User: The target is an anti-sigma factor antagonist from a Phycisphaerae bacterium, possibly just one domain of it, and the binder is a 71-residue minibinder.

Target sequence: MKMDWEQHKRGAVLRLSGEFTIDDSESMRRRCKQWMDESNTGLIVECSDLERMDSSGLDAMLWLQEELDRRGLTMRLVALSGQPAIAMAVTRLDRRFQLNETVEMAARQMGGARWGGQAA

Starting binder: MLEKYLKRFYFFLVDFILENEPTEEEVKKILSLRDEFEKRIKEELKTSGSLEIFLKILEEFYQKLINIINS

Computed backbone of the complex, before any changes:
């Protein structure tokens, strides 16, 4: 799996591509933790090139959601399709994650012109 | 314990779908079966369910999933 980061002052976009499996779980968790320690912003996870995700990838996504939630930050998944979308539906995690079609729509819902940081 | 069993049930299904690559029609049948077994897990494993009961339910679920894929 490939991870591409695009950091902005008010938020970040993480682009996932390829297959998210157990081989990627530890590196993903480490990179996301480092990002959270360096930034205090919301996160948009762009999934248009994410082809496959097993239960280990799903568990890592849940961990990431919980970590951000504990910090009062939001996470949105964007452009989820194919097998990863099926994985979300069968686990009912499509109700637990906030989903959008585009990065622009996700950024709008995370607090207007800026991304993240706003707790309820 | 119910939350833990439901998570294992859902993750089992995710890995099954990835491994077997069901058709769109098979996915519809699988989702129907998931709803049936989800309800059964909630009823039989409320607060005092056992691992033995869960594994038996999961094995039955697997057999029915295989029947869908092979049909």
């Amino acid at each position: 799996m490939k991870m591409d980061w695009e950091q902005h002052k008010r938020g970040a976009v993480l682009r996932l591509s390829g297959e998210f499996t157990i081989d990627d779980s530890e590196s993903m968790r480490r990179r996301c933790k480092q990002w959270m320690d360096e930034s205090n912003t919301g996160l948009i996870v762009e999934c248009s090139d994410l082809e496959r995700m097993d239960s280990s990838g799903l568990d890592a996504m849940l961990w990431l959601q919980e970590e951000l939630d504990r910090r009062g930050l939001t996470m949105r998944l964007v452009a989820l399709s194919g097998q990863p979308a099926i994985a979300m539906a069968v686990t009912r995690l499509d109700r637990r994650f906030q989903l959008n079609e585009t990065v622009e729509m996700a950024a709008r819902q995370m607090g207007g012109a800026r991304w993240g940081g706003q707790a309820a | 314990m119910l939350e833990k069993y439901l998570k294992r049930f859902y993750f089992f299904l995710v890995d099954f779908i990835l491994e077997n690559e069901p058709t769109e029609e098979e996915v519809k049948k699988i989702l129907s079966l998931r709803d049936e077994f989800e309800k059964r897990i909630k009823e039989e494993l409320k607060t005092s369910g056992s691992l033995e009961i869960f594994l038996k339910i999961l094995e039955e679920f697997y057999q029915k999933l295989i029947n869908i894929i092979n049909s």

What is the site like?

Expert: It combines helical target residues, including S55, L58, D59, I86, A89, V90 and T91, with loop residues such as R52, D54 and R92. The binder faces it with its first two helices. All structures and binding effects here are computed, with no assay behind them. Each step mutates the parent, meaning the best binder so far, and is compared with it.

User: Does D35→F weaken the predicted interaction with the target?

Expert: Yes, the predicted interaction is far weaker. D35, on binder helix 2, forms a salt bridge with target R92. Phenylalanine cannot pair with that charge and finds no lasting contact. Binder R34 also loses its hydrogen bond to the target's A89 backbone, and packing by I17 and E38 diminishes.

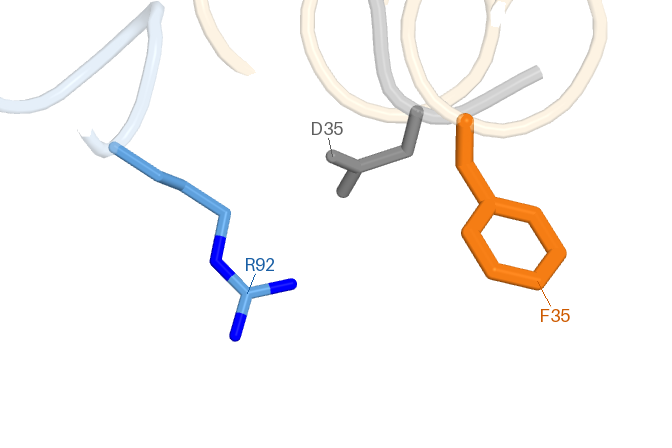
D35→F beside target R92, with the old side chain gray, the new one orange and target residues blue. In every panel, a dashed line is a polar contact in that particular model; the discussion ignores those that don't recur across predictions.

User: Is Y10→R/D35→Y beneficial, detrimental or neutral?

Expert: Strongly detrimental, by prediction. On helix 1, arginine rests against target T91 as tyrosine does, but Y35 only grazes target R92. The lost salt bridge is a plausible cause, though this pair cannot separate the two mutations.

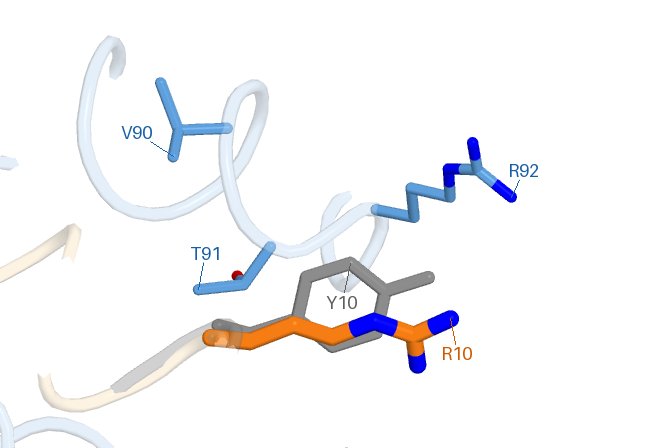
Y10→R with target V90, T91 and R92.

User: Is E36→K predicted to bind weaker or stronger than the parent?

Expert: Probably neither; the predictions are roughly equal. Although it adjoins D35, this position has no steady target contact with either side chain, which may be why a charge reversal is tolerated. The parent stays.

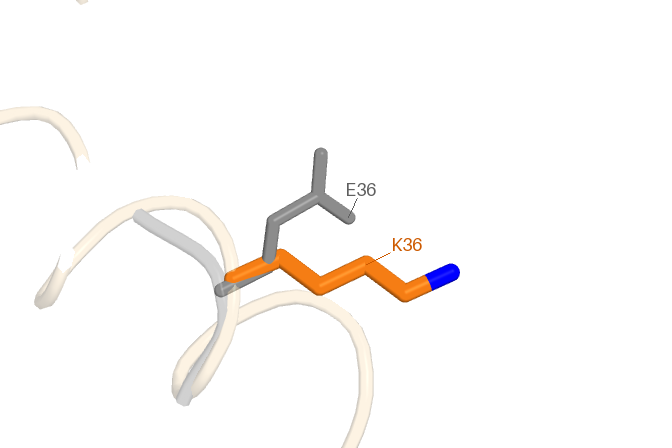
E36→K, with no target residue near enough to draw.

User: Does Y5→F/L18→F weaken the modelled interaction?

Expert: No, the modelled interaction tightens, and this becomes the parent. Position 5 is off the interface before and after. L18, late in helix 1, lies against target R52, D54 and Q83. F18 gives up Q83, adds T21 and M53, and makes a backbone hydrogen bond with R52. Binder V14 and V27 also gain contact with target S55 and I86, respectively. The broad ring may fit these loops better, but neither mutation is tested alone.

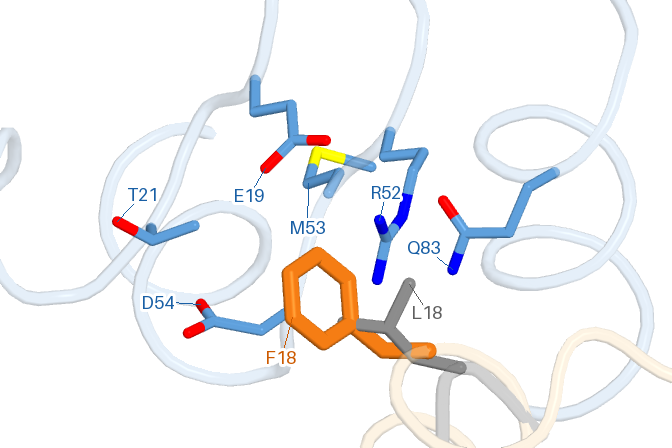
L18→F among target T21, R52, M53, D54 and Q83.

User: Which label fits D15→N: beneficial, detrimental or neutral?

Expert: Detrimental, in the model. D15, on helix 1, hydrogen-bonds to the side chain and backbone of target S55, despite the like charge of target D54 nearby. Asparagine removes that repulsion and keeps the bonds, but loses its packing against S55. A charged carboxylate may simply be the better acceptor here.

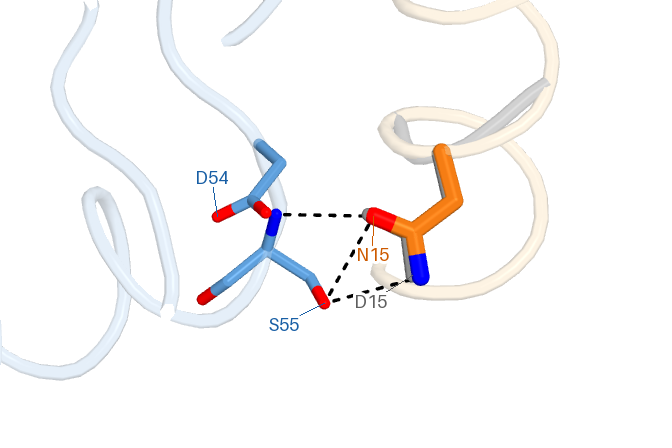
D15→N with target D54 and S55.

User: Would R34→K/D35→V/E38→A be expected to bind weaker or stronger?

Expert: Weaker, the model predicts. Binder R34 hydrogen-bonds to the target backbone at A89 and V90, while lysine keeps only the V90 bond. V35 and A38 give up both acidic residues' salt bridges to target R92, leaving K34 near that positive charge without their compensation. Any of these losses could contribute.

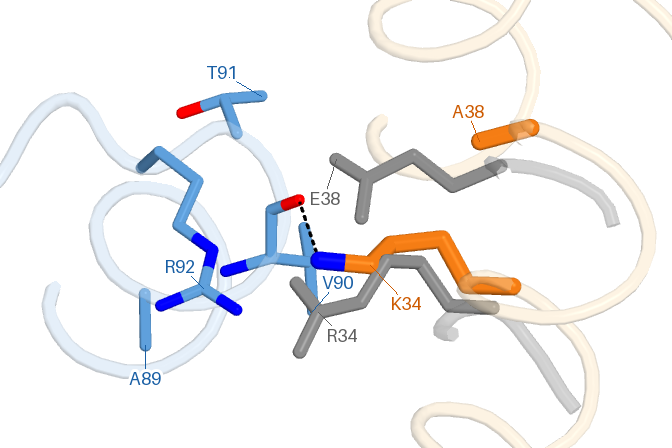
R34→K and E38→A with target A89, V90, T91 and R92.

User: Does L31→F weaken the computed interaction?

Expert: No, it is predicted to tighten it, and the mutation is carried forward. L31, on helix 2, touches target V90. Phenylalanine reaches A89 as well, and binder R34 now settles against V90. The larger ring seems to cover this nonpolar patch more fully.

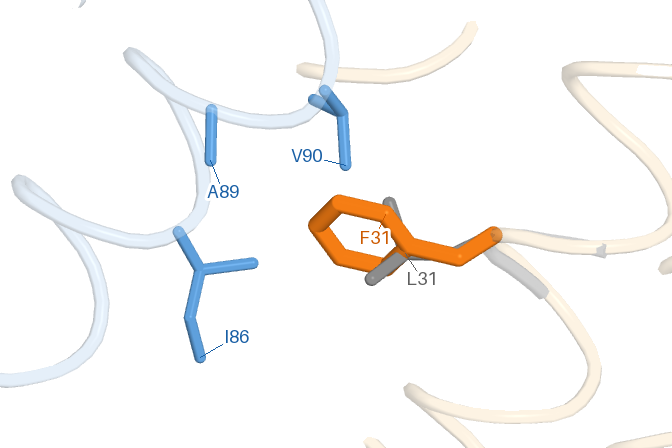
L31→F with target I86, A89 and V90.

User: Beneficial, detrimental or neutral for K7→P/F31→I/R34→M?

Expert: Detrimental, with a large predicted loss. Proline removes the salt bridge between binder K7 and target D59, and may distort helix 1. I31 and M34 merely brush target V90 and R92, so the ring's packing and the arginine's hydrogen bonds are gone. Binder L13 also leaves V90. The blame cannot be apportioned.

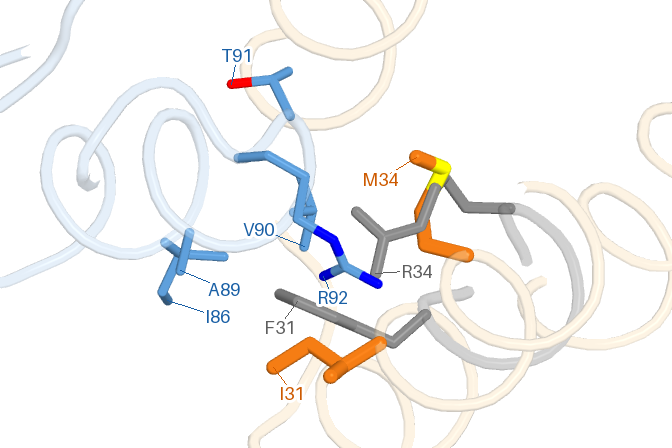
R34→M and F31→I with target I86, A89, V90, T91 and R92.

User: Is E21→D/V27→A/E38→V predicted to bind weaker or stronger?

Expert: Much weaker, by prediction. E21, in the binder loop after helix 1, pairs with target R52; aspartate keeps the charge but apparently lacks the reach. A27 loses target I86, and V38 loses the salt bridge to target R92. New packing by binder Y10, I17 and F31 does not seem to compensate.

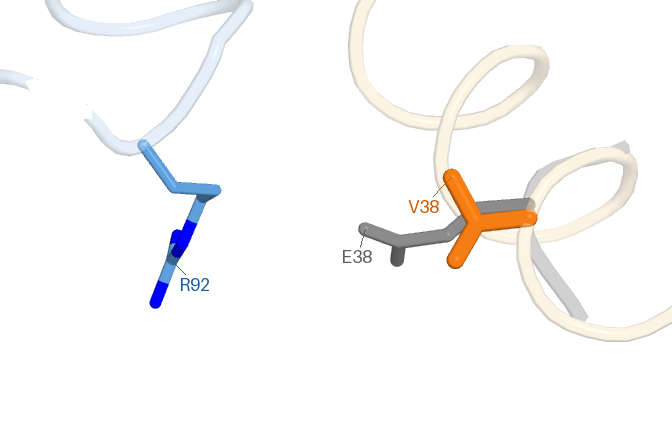
E38→V beside target R92.

User: Does M1→S/V27→I/F61→L weaken the predicted interaction?

Expert: No, the computed interaction tightens, giving a new parent. Position 1 and position 61, on helix 3, have no steady target contact either way. On helix 2, I27 meets target I86 as valine does, and binder F31 now touches I86 too. Isoleucine's extra carbon may improve the fit, but indirect effects of the other mutations remain possible.

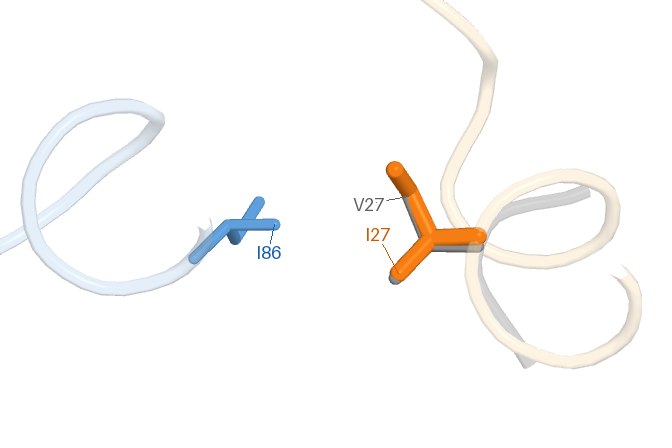
V27→I beside target I86.

User: How would you label D15→R?

Expert: Detrimental, as modelled. A positive charge might seem a good match for target D54, yet arginine makes no stable contact and forfeits the hydrogen bonds to target S55. With the asparagine result, this suggests the spot suits a short, charged acceptor.

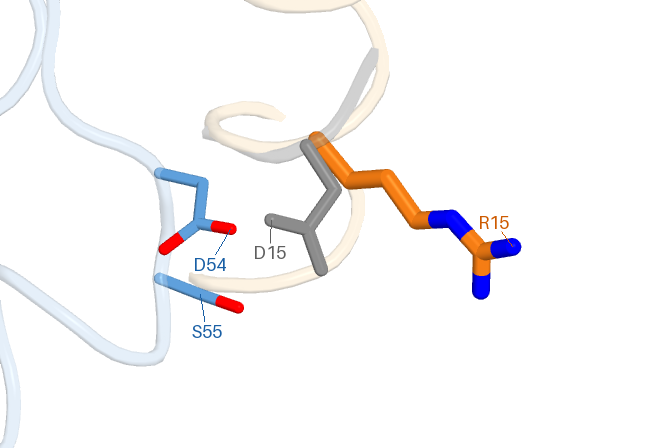
D15→R with target D54 and S55.

User: Would K7→M/Y10→G/R34→K be expected to bind weaker or stronger?

Expert: Weaker, as computed. M7 trades the salt bridge with target D59 for glancing contact with target L93 and R96, and G10 hardly reaches T91. K34 still lies against target V90 but makes neither of arginine's backbone hydrogen bonds. Binder E38 also stops packing against target R92, so several causes are possible.

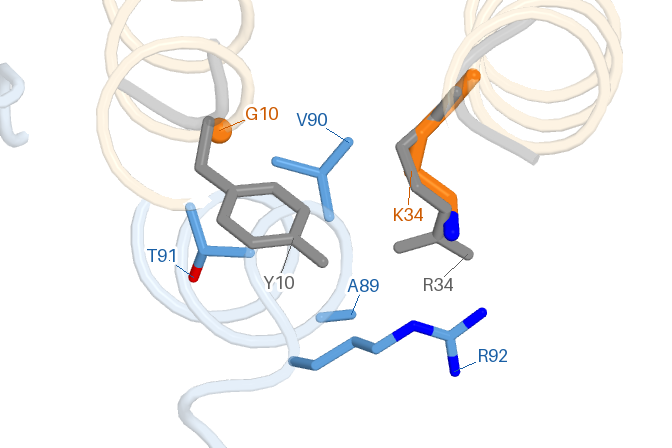
R34→K and Y10→G with target A89, V90, T91 and R92.

User: Does F31→W weaken the modelled interaction?

Expert: Yes, it is predicted to weaken it. Phenylalanine spans target I86, A89 and V90, whereas tryptophan retains only A89. Since leucine also does worse than phenylalanine, the patch seems to suit a particular size and shape, with the double ring too bulky to sit well.

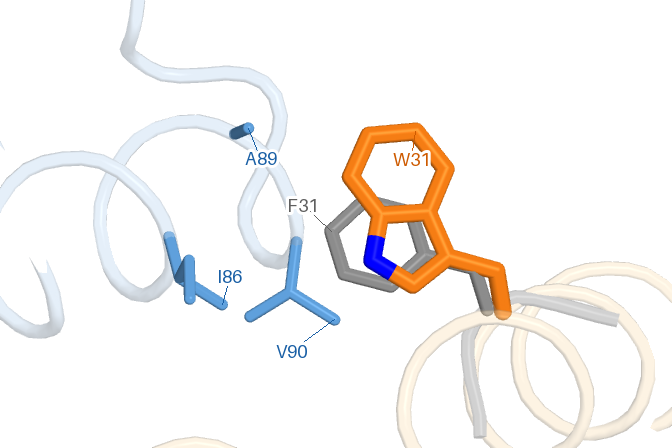
F31→W with target I86, A89 and V90.

User: Is Y10→G alone beneficial, detrimental or neutral?

Expert: Neutral, by prediction, so the parent is unchanged. Glycine gives up nearly all of tyrosine's contact with target T91, which suggests that contact is worth little. It also points toward K7→M or R34→K as the source of the loss in the earlier combination.

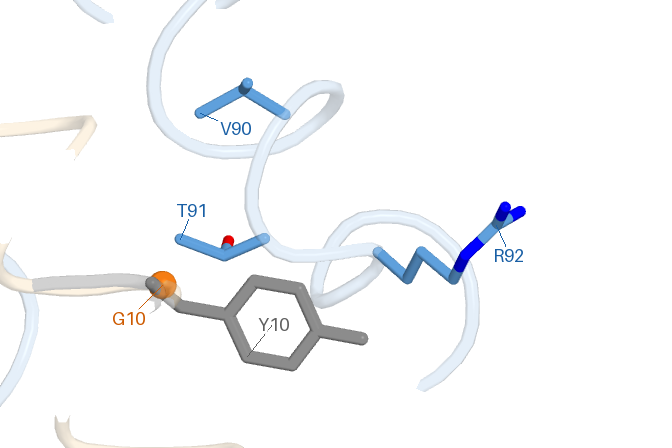
Y10→G with target V90, T91 and R92.

User: Is F11→H/R34→L predicted to bind weaker or stronger?

Expert: Far weaker, the model predicts. F11, on helix 1, lies against target S55, L58 and D59. The more polar histidine gains a hydrogen bond to D59 but loses nonpolar L58, and binder K7's salt bridge to D59 disappears. L34 has no lasting target contact, and I17 and E38 lose packing. Either mutation could be responsible.

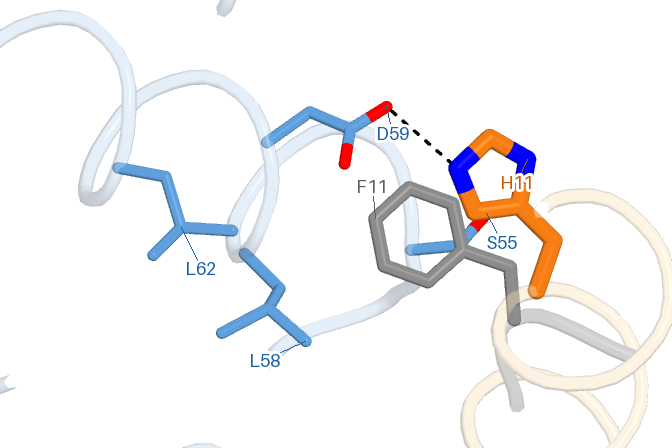
F11→H with target S55, L58, D59 and L62.

User: Does D15→Y/F31→G weaken the computed interaction?

Expert: Yes, by a large predicted margin. The model cannot place this binder reliably, so its contacts are unknown. The mutations remove the carboxylate that bonds to target S55 and the ring that covers target I86, A89 and V90, plausibly loosening both helices' hold.

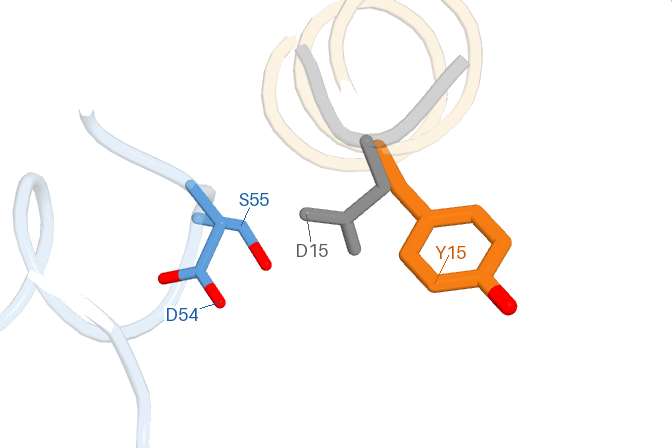
D15→Y with target D54 and S55.

User: Which label fits Y10→R alone?

Expert: Neutral, in the model, and it is not kept. Arginine preserves the contact with target T91, which binder F11 now also touches, but brings a like charge near target R92. This tolerance suggests D35→Y drives the loss in the earlier pair, although that step uses a different parent.

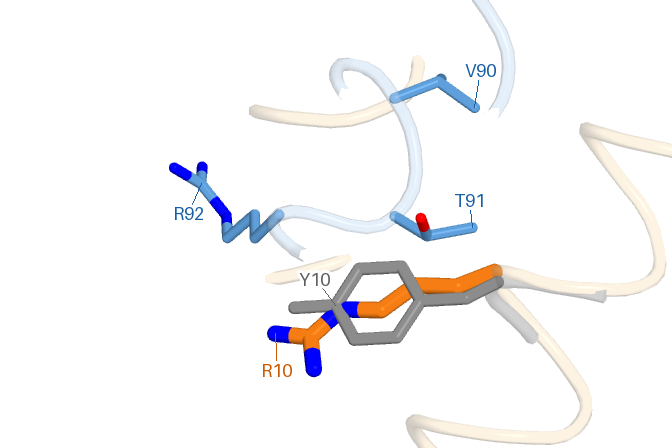
Y10→R with target V90, T91 and R92.

User: Would R34→L/I69→V be expected to bind weaker or stronger?

Expert: Much weaker, as modelled. Leucine touches target V90, but its side chain cannot hydrogen-bond to the backbone. Binder K7's salt bridge goes too, along with packing by L13 and E38. Position 69, on helix 3, is off the interface with either residue, making R34→L the likelier cause, though it is not isolated.

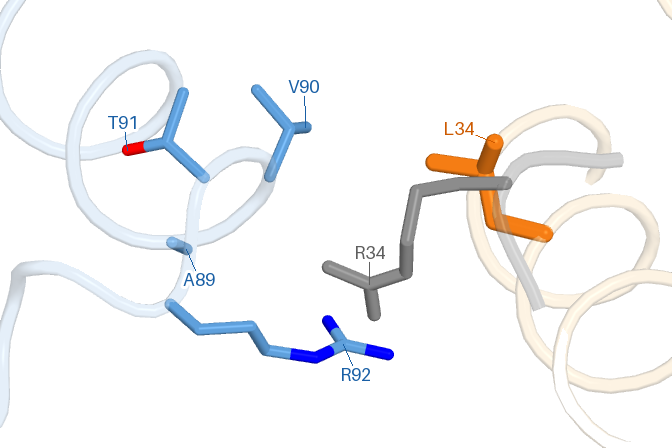
R34→L with target A89, V90, T91 and R92.

User: Does Y10→N/D35→N weaken the predicted interaction?

Expert: Yes, the modelled interaction weakens. N10 still meets target T91, while N35 replaces the salt bridge to target R92 with a hydrogen bond. Binder R34 now lies against R92 and loses its A89 bond, and F31 loses target I86. Given position 10's tolerance, the missing negative charge is the probable explanation.

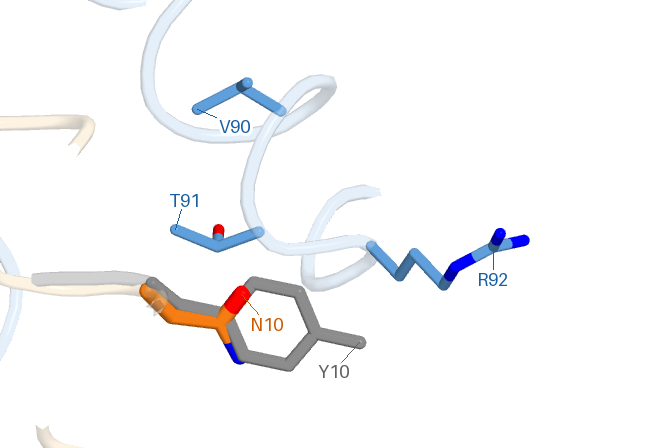
Y10→N with target V90, T91 and R92.

User: Which design comes out best overall?

Expert: The one carrying M1→S/Y5→F/L18→F/V27→I/L31→F/F61→L. It is predicted to bind far better than the start, with a confidently modelled interface.

Its sequence: SLEKFLKRFYFFLVDFIFENEPTEEEIKKIFSLRDEFEKRIKEELKTSGSLEIFLKILEELYQKLINIINS

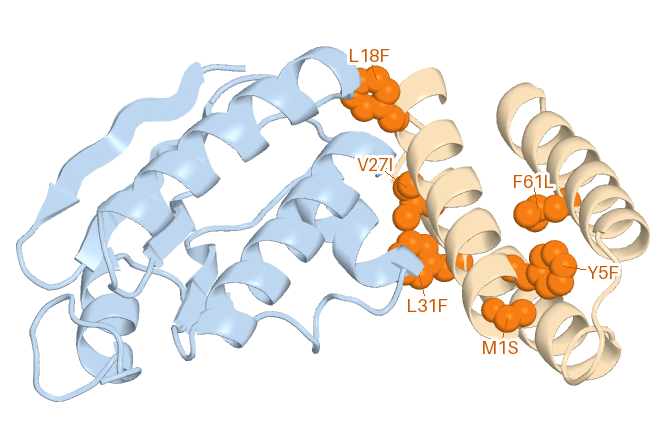
The final complex, with the target pale blue, the binder pale orange and side chains that differ from the start as orange spheres.

User: What does this target want from a binder?

Expert: The predictions favor nonpolar packing flanked by well-placed polar groups. Target I86, A89 and V90 suit phenylalanine at binder position 31, supported by L13, I17 and I27. Along helix 1, the best design sets F11 against target L58, V14 against A87, and F18 against the loops around R52 and M53.

Among polar residues, the predictions favor aspartate at binder position 15 for target S55, an acid at 35 for target R92, and arginine at 34 for the target's A89 and V90 backbone. Binder K7, E21 and E38 add salt bridges to target D59, R52 and R92, respectively. The evidence for these, and for F11, F18, I27 and R34, comes only from combined mutations.

Binder positions 10 and 36 appear tolerant. The predictions argue against tryptophan or smaller side chains at 31, replacing R34, and removing the negative charge at 15 or 35, even with a similarly shaped amide.